A site made of helices lying beside an exposed strand poses a double chemical problem. The strand offers backbone groups that need hydrogen-bond partners in the proper geometry, while the helices present a patchwork of nonpolar and polar side chains to be covered. Here the site belonged to small ribosomal subunit protein uS8 from an unclassified member of the Parcubacteria group, and the binder was a nanobody. All structures and outcomes below were computed, and none was measured in an assay.

Target sequence: MSDPIAQALTAVLNSQAVRKPTAKVVYSKINYAVCKILEQYGFVDGVERAGKKDKKYLEVTLKYGADRLGVIHTVRRVSKPGKRVYAGYRELHWPQGVLIVVSTPDGIMAAHEAKKKKLGGELICSVS

Starting nanobody: QVQLQESGGGLVQAGGSLRLSCAVSGSGFVIRLMGWYRQAPGKQREFVASIASDGKLYYRDSVKGRFTISRDNAKNTVYLQMNSLKPEDTAVYYCNALIADNPGFDILTIYWGQGTQVTVSS

Predicted complex (target, then binder):
């Protein structure tokens, strides 16, 4: 597991692509934070911790639009193990309809929120 | 520049068979999953079948036993063999694919084809 965030994003998209109601994602504090941002911005319908205390996972409730298609179309893994990508808050820019997830000193948040707080950080991923 | 192209649609009598193909053109990518959806006039697009890179198969309940999805990795092509066709199978069939730009992906995207018409007459 060299990139747990990439594995989490892959699990979500794979599950959406075959019309599953939920995706099972390996639990970590970072995966939980990323998935909660996806929920906040309407890319998934819910994120719950599940499983036994020794085998925790995340149960991510997938969201399907009015056309019954999944709402996530593209995921970018920006910063990766071995190639980290950072930006200051003035450098945070995003196209309309694109969620950028940033790891800041105050936690993982959307780029919009980070810029408002004048926080830069590591660019984790984008979702659209 | 990934492109998906469906082929193999047409007019067939109820009880007949058709084989749909969807070829993925381009280079420098990894196909994680390929599948088929369909859309009848005035209805929402619905899932039909998919095949993951690990070979796991998924089917809509109403087509199980009648439709078979398969793929040819050398040709980057997915097939949908449709047997025992019924008038309610009439629809435009769309291919889709979940594609990474490299094995570790910088970008993971769902692509769609333009669709191929299948018409099943009574």
């Amino acid at each position: 597991m060299s990139d747990p965030i990439a594995q989490a994003l892959t699990a979500v998209l794979n599950s959406q692509a075959v019309r599953k109601p939920t995706a099972k994602v390996v639990y970590s504090k970072i995966n939980y934070a990323v998935c909660k941002i996806l929920e906040q911005y309407g890319f998934v319908d819910g994120v719950e911790r599940a499983g036994k205390k020794d085998k925790k996972y995340l149960e991510v409730t997938l969201k399907y639009g009015a056309d019954r298609l999944g709402v996530i179309h593209t995921v970018r893994r920006v910063s990766k193990p071995g190639k980290r990508v950072y930006a200051g808050y003035r450098e945070l820019h995003w196209p309309q309809g694109v969620l950028i997830v940033v790891s800041t000193p105050d936690g993982i948040m959307a780029a919009h929120e980070a810029k408002k707080k004048k926080l830069g950080g590591e660019l984790i991923c984008s979702v659209s | 520049q990934v492109q998906l192209q469906e082929s193999g649609g047409g007019l067939v009598q109820a009880g007949g068979s058709l084989r749909l193909s969807c070829a993925v053109s381009g280079s420098g990518f990894v196909i994680r999953l390929m599948g088929w959806y369909r859309q009848a006039p005035g209805k929402q697009r619905e899932f039909v079948a998919s095949i993951a890179s690990d070979g796991k198969l998924y089917y809509r309940d109403s087509v199980k036993g009648r439709f078979t999805i398969s793929r040819d990795n050398a040709k980057n092509t997915v097939y949908l063999q449709m047997n025992s066709l019924k008038p309610e199978d009439t629809a435009v069939y769309y291919c889709n694919a979940l594609i990474a730009d490299n094995p570790g992906f910088d970008i993971l995207t769902i692509y769609w084809g333009q669709g191929t018409q299948v018409t099943v007459s009574s």

Residues are numbered sequentially along each chain, not by an antibody scheme. In the starting model, the nanobody's CDR3 paired with the target strand at His73, Val75 and Arg77, while its other loops and framework covered the target from Ala17 to Arg19 and around Leu69. Each variant was compared with the parent, the best design up to that point.

The first variant carried I110Q in CDR3, where Ile110 had made a backbone hydrogen bond with target His73. The calculation favored it, and it became the parent. Gln110 kept that bond and added another to the backbone of target Ile72, probably helping because an amide can engage a polar group that a hydrocarbon cannot.

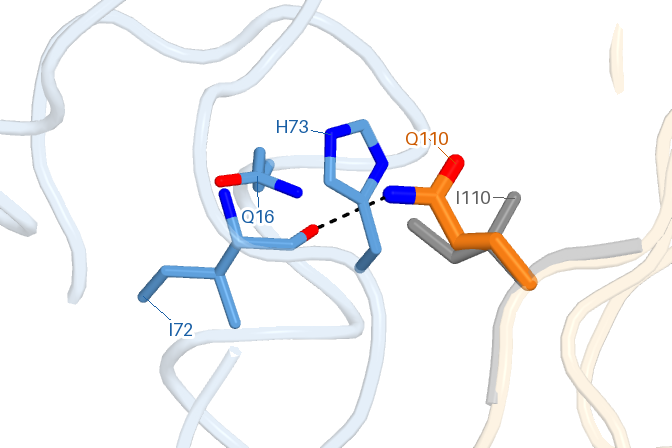
I110Q near target Gln16, Ile72 and His73, with the old side chain in gray, the new in orange and the target residues in blue. Throughout, dashed lines are the polar contacts of just the one model drawn; only those that persist from model to model count as bonds in the text.

Next came Y58R in CDR2 with T109V and Q110E in CDR3. Tyr58 had rested on target Val18, Thr109 had lain against target Thr74, and Gln110 had bonded to target Ile72 and His73. This variant underperformed badly in silico and could not be placed reliably on the target. Two new charges and a lost hydroxyl were all plausible causes, but their effects could not be separated.

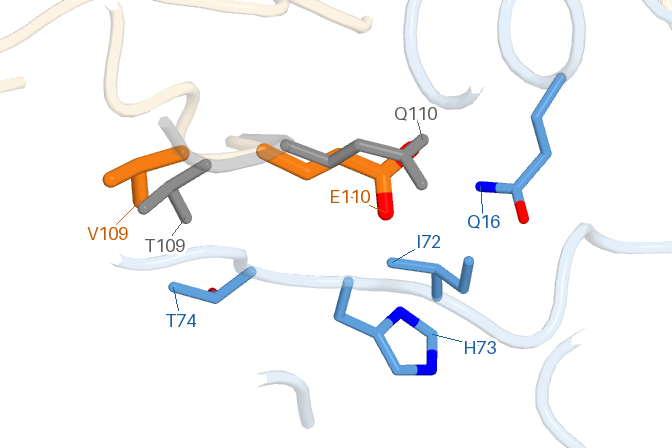
Q110E and T109V, laid onto the parent's pose, with target Gln16, Ile72, His73 and Thr74.

Y58T was then combined with I107L and L108V in CDR3. Tyr58 had touched target Val18 and Ile107 target Arg76, while Leu108 had nestled among target Thr10, Leu13 and Val75, pairing with the backbone of the last. The set was predicted to weaken binding greatly, and its binding mode was uncertain. Altered length or branching may have spoiled the fit, even though the CDR3 side chains stayed nonpolar.

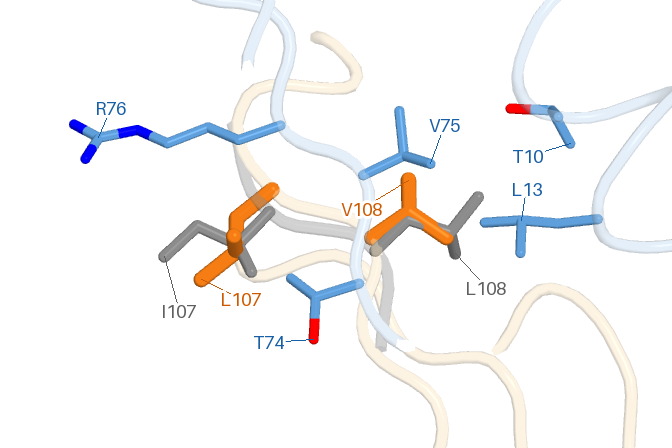
L108V and I107L with target Thr10, Leu13, Thr74, Val75 and Arg76.

Another variant paired R32N in CDR1 with A52F in CDR2. Arg32 had only grazed target Thr10 and Asn14, and Ala52 had made no lasting contact. The pair outperformed the parent in silico by a wide margin, and both mutations were carried forward. Asn32 remained peripheral, but Phe52 lay across target Asn14 and Val18. Nearby, binder Leu33 traded target Val18 for Asn14, and binder Tyr58 gained packing and a hydrogen bond with target Lys20. The ring plausibly filled space that alanine had left empty, although removing the arginine may also have contributed.

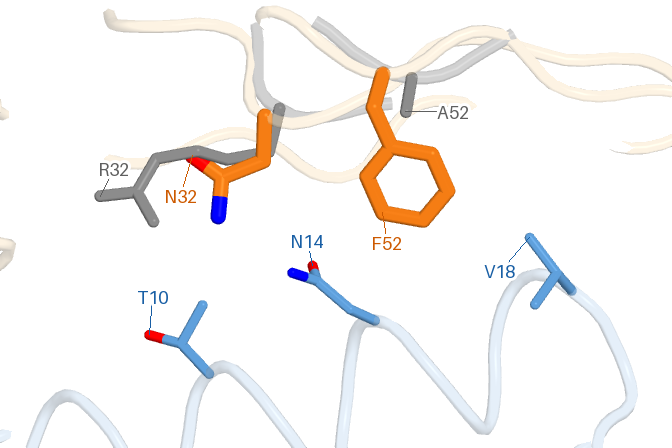
R32N and A52F with target Thr10, Asn14 and Val18.

F105D changed a CDR3 residue that had sat against target Ala6, Val75 and Arg77, with its backbone hydrogen-bonded to target Lys80. The calculation strongly disfavored the mutation and gave no dependable complex. A short carboxylate probably could not cover this largely nonpolar patch, and would be costly to strip of water.

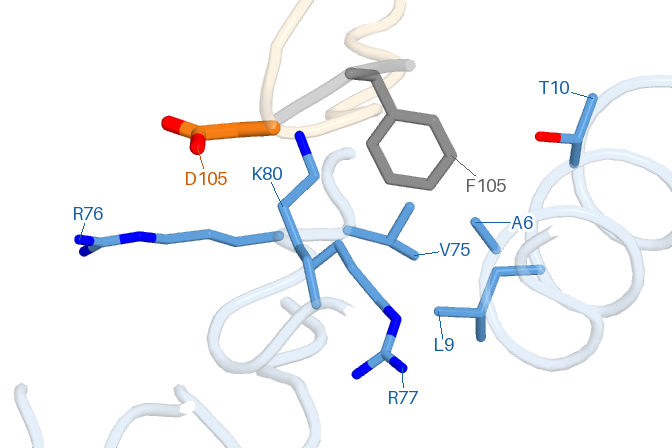
F105D, laid onto the parent's pose, with target Ala6, Leu9, Thr10, Val75, Arg76, Arg77 and Lys80.

F105Y added a hydroxyl to the same ring, the one that had covered target Ala6, Val75 and Arg77. It was predicted to weaken binding. Tyr105 gave up those contacts and leaned on target Thr10, while binder Leu33 and Thr109 lost their packing against target Asn14 and Thr74, respectively. A polar group at the tip of the ring may have kept it from seating as before.

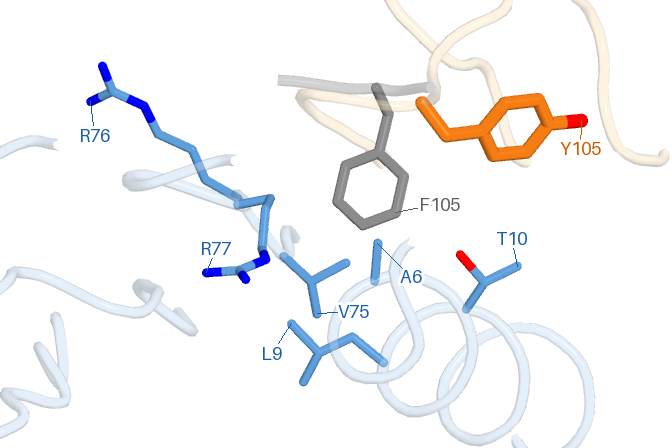
F105Y with target Ala6, Leu9, Thr10, Val75, Arg76 and Arg77.

The CDR3 mutations L98T, F105Y and L108R were made together. Leu98 had contacted target Leu13 and Asn14, while Phe105 and Leu108 had each bridged a target helix and target Val75. The variant fell far short of the parent in silico, with no trustworthy pose. Making three nonpolar contacts more polar at once probably undermined the center of the interface.

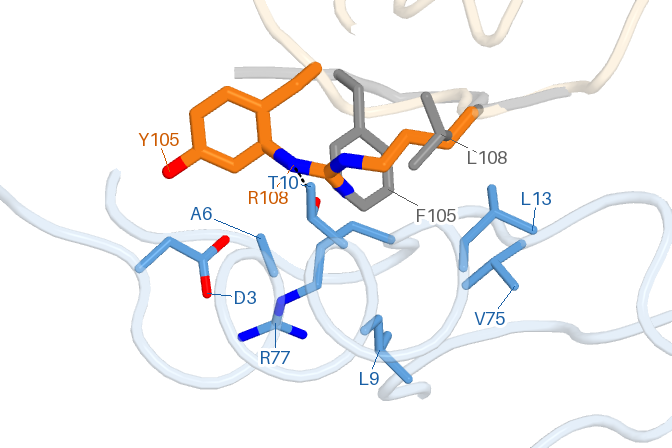
L108R and F105Y with target Asp3, Ala6, Leu9, Thr10, Leu13, Val75 and Arg77.

N32Y, F105V and L108T followed. Asn32 had brushed target Thr10 and Asn14, Phe105 had covered target Ala6, Val75 and Arg77, and Leu108 had met target Thr10, Leu13 and Val75. Predicted binding was much weaker, and the model settled on no clear arrangement. The short, branched valine and threonine may have been unable to span helix and strand, though the tyrosine's part was unknown.

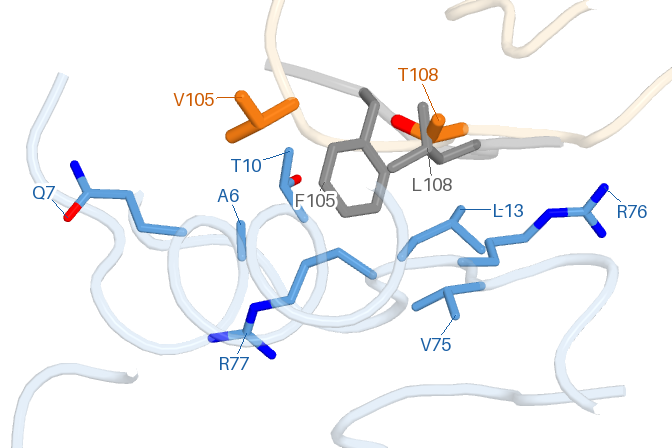
L108T and F105V with target Ala6, Gln7, Thr10, Leu13, Val75, Arg76 and Arg77.

A further variant joined F52L to the CDR3 mutations N102W and L108W. Phe52 had lain on target Asn14 and Val18, Asn102 had scarcely reached target Lys80, and Leu108 had filled the space by target Thr10, Leu13 and Val75. The combination was heavily disfavored by the calculation, leaving no reliable contacts to inspect. Crowding by Trp108 was one possible cause, and loss of the ring at binder position 52 another.

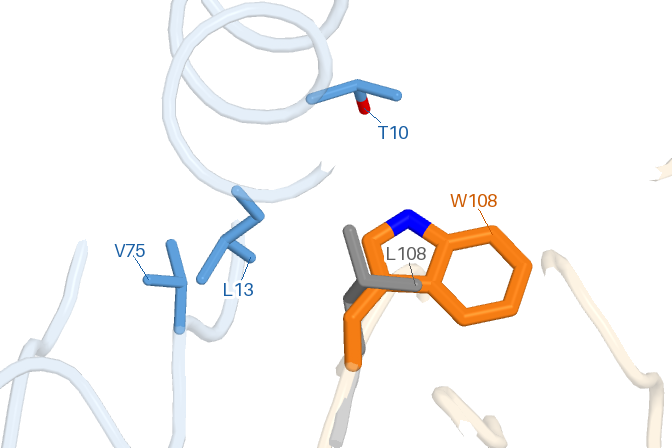
L108W with target Thr10, Leu13 and Val75.

G28N in CDR1 was tried with N102S and F105W. Gly28 had made no steady contact, Asn102 had skimmed target Lys80, and Phe105 had occupied the patch formed by target Ala6, Val75 and Arg77. The variant was predicted to strengthen binding and became the parent. Neither Asn28 nor Ser102 engaged the target consistently. Trp105 retained the phenylalanine's contacts, extended to target Leu9 and Arg76, and hydrogen-bonded to target Thr10. An indole offers a broader nonpolar face with a donor on its side, which may suit this patch better than tyrosine's terminal hydroxyl. That was a likely source of the gain, but F105W was never tested alone.

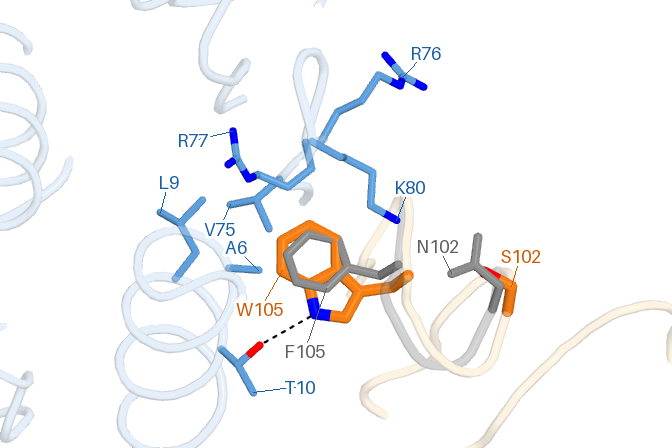
F105W and N102S with target Ala6, Leu9, Thr10, Val75, Arg76, Arg77 and Lys80.

D106Q altered the adjacent CDR3 residue, which had paired with the backbone of target Arg77 and formed a salt bridge with target Lys80. Predicted binding was essentially unchanged, so the parent was retained. Gln106 preserved the pairing and exchanged the salt bridge for another hydrogen bond to the Arg77 backbone. Either the new bond compensated or the charge pair had been worth little.

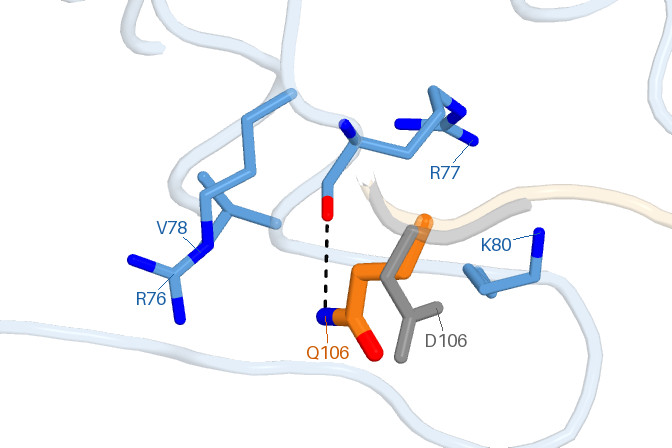
D106Q with target Arg76, Arg77, Val78 and Lys80.

L33G in CDR1 was then coupled with F52Y. Leu33 had rested on target Ala17, and Phe52 on target Asn14 and Val18. In silico, the pair greatly underperformed the parent. Gly33 made no stable contact, Tyr52 kept the ring's packing and added a hydrogen bond to the backbone of target Asn14, and binder Trp105 lost its backbone bond to target Lys80. Glycine may have left a gap or loosened the loop, but either mutation could have been responsible.

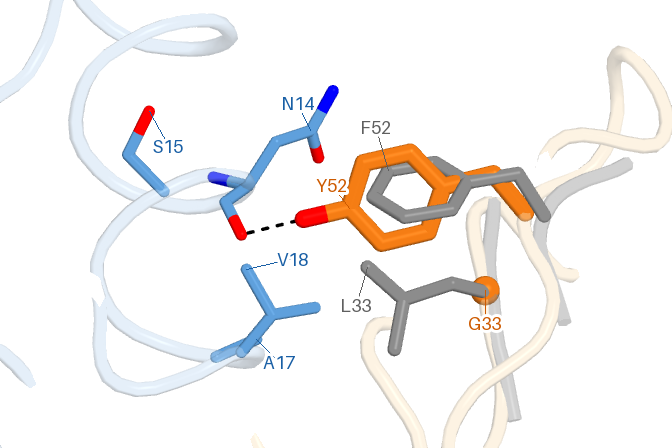
F52Y and L33G with target Asn14, Ser15, Ala17 and Val18.

T109Y replaced a CDR3 threonine that, in this parent, had hydrogen-bonded to target Thr74. A large loss of binding was predicted, and no convincing pose emerged. Threonine suits an extended strand, and the much larger tyrosine may have both broken that bond and disturbed the pairing around it.

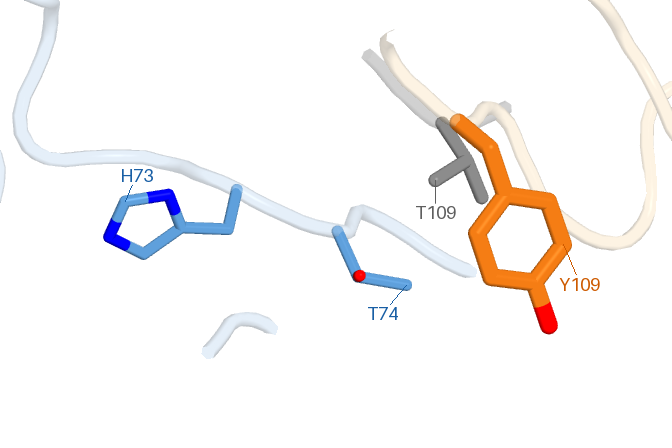
T109Y with target His73 and Thr74.

L108K changed the leucine that had lain against target Leu13 and Val75 and paired with the Val75 backbone. It was strongly disfavored by the calculation. Lys108 kept the pairing and the Leu13 contact and hydrogen-bonded to target Thr10, but no longer packed against Val75. Binder Trp105 lost its own bond to Thr10 and its contact with target Arg76, and binder Leu98 parted from target Asn14. Placing a charge here and unsettling its neighbors probably cost more than the new bond returned.

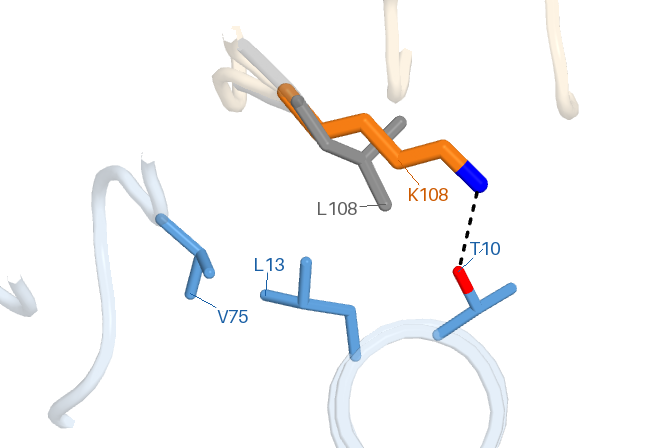
L108K with target Thr10, Leu13 and Val75.

F52Y was also made on its own, at the ring that had covered target Asn14 and Val18. It was predicted to weaken binding sharply. Tyr52 kept both contacts and again bonded to the Asn14 backbone, and binder Tyr37 gained a contact with target Arg19, so the contacts did not explain the result. The price of removing water from the hydroxyl was one possibility. Since F52Y alone sufficed for a large drop, the earlier pairing revealed little about L33G.

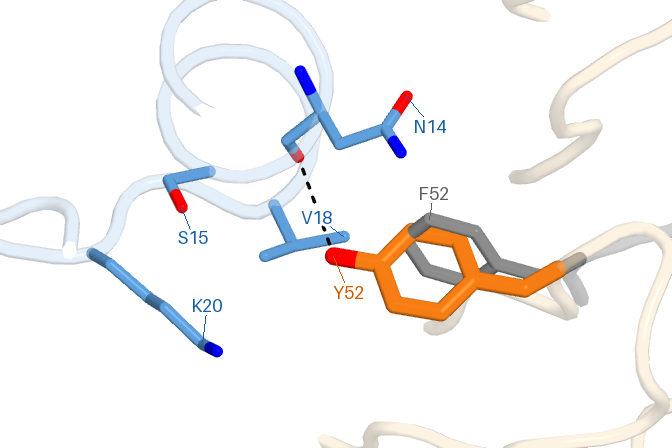
F52Y with target Asn14, Ser15, Val18 and Lys20.

The best design overall carried G28N, R32N, A52F, N102S, F105W and I110Q. It far outperformed the starting nanobody in silico, and its interface was modelled with confidence.

Final nanobody: QVQLQESGGGLVQAGGSLRLSCAVSGSNFVINLMGWYRQAPGKQREFVASIFSDGKLYYRDSVKGRFTISRDNAKNTVYLQMNSLKPEDTAVYYCNALIADSPGWDILTQYWGQGTQVTVSS

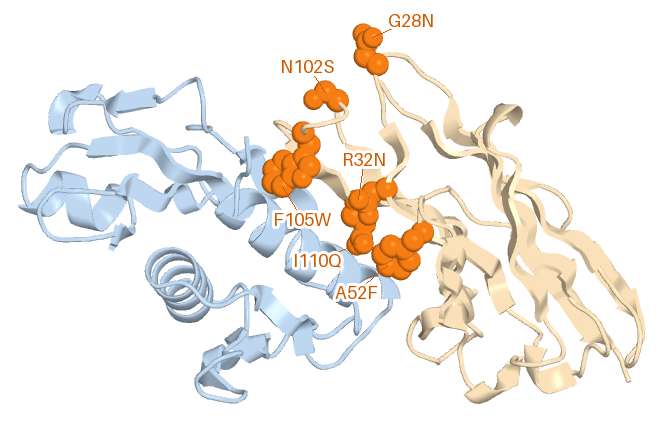
The whole final complex, with the target in pale blue, the binder in pale orange and the side chains that differ from the start as orange spheres.

For this target, the predictions favored a CDR3 whose backbone at positions 106, 108 and 110 paired with target Arg77, Val75 and His73. Along that stretch of the binder, they favored a large aromatic at 105, tryptophan in the best design, and leucine at 108 to bridge helix and strand. Threonine suited 109, glutamine suited 110, and 106 accepted either aspartate or glutamine. Over target Asn14 and Val18, they favored phenylalanine at binder position 52, supported along the helix by binder Leu33, Phe47, Tyr58 and Leu98, while the framework held target Arg68 and Leu69.

The calculations argued against aspartate at binder position 105, lysine at 108 and tyrosine at 52, 105 or 109. Every variant that replaced Leu108 fared much worse, although most carried other mutations too. An added hydrogen bond was no guarantee of a predicted gain, and the favored variants acquired theirs while keeping the central nonpolar contacts intact.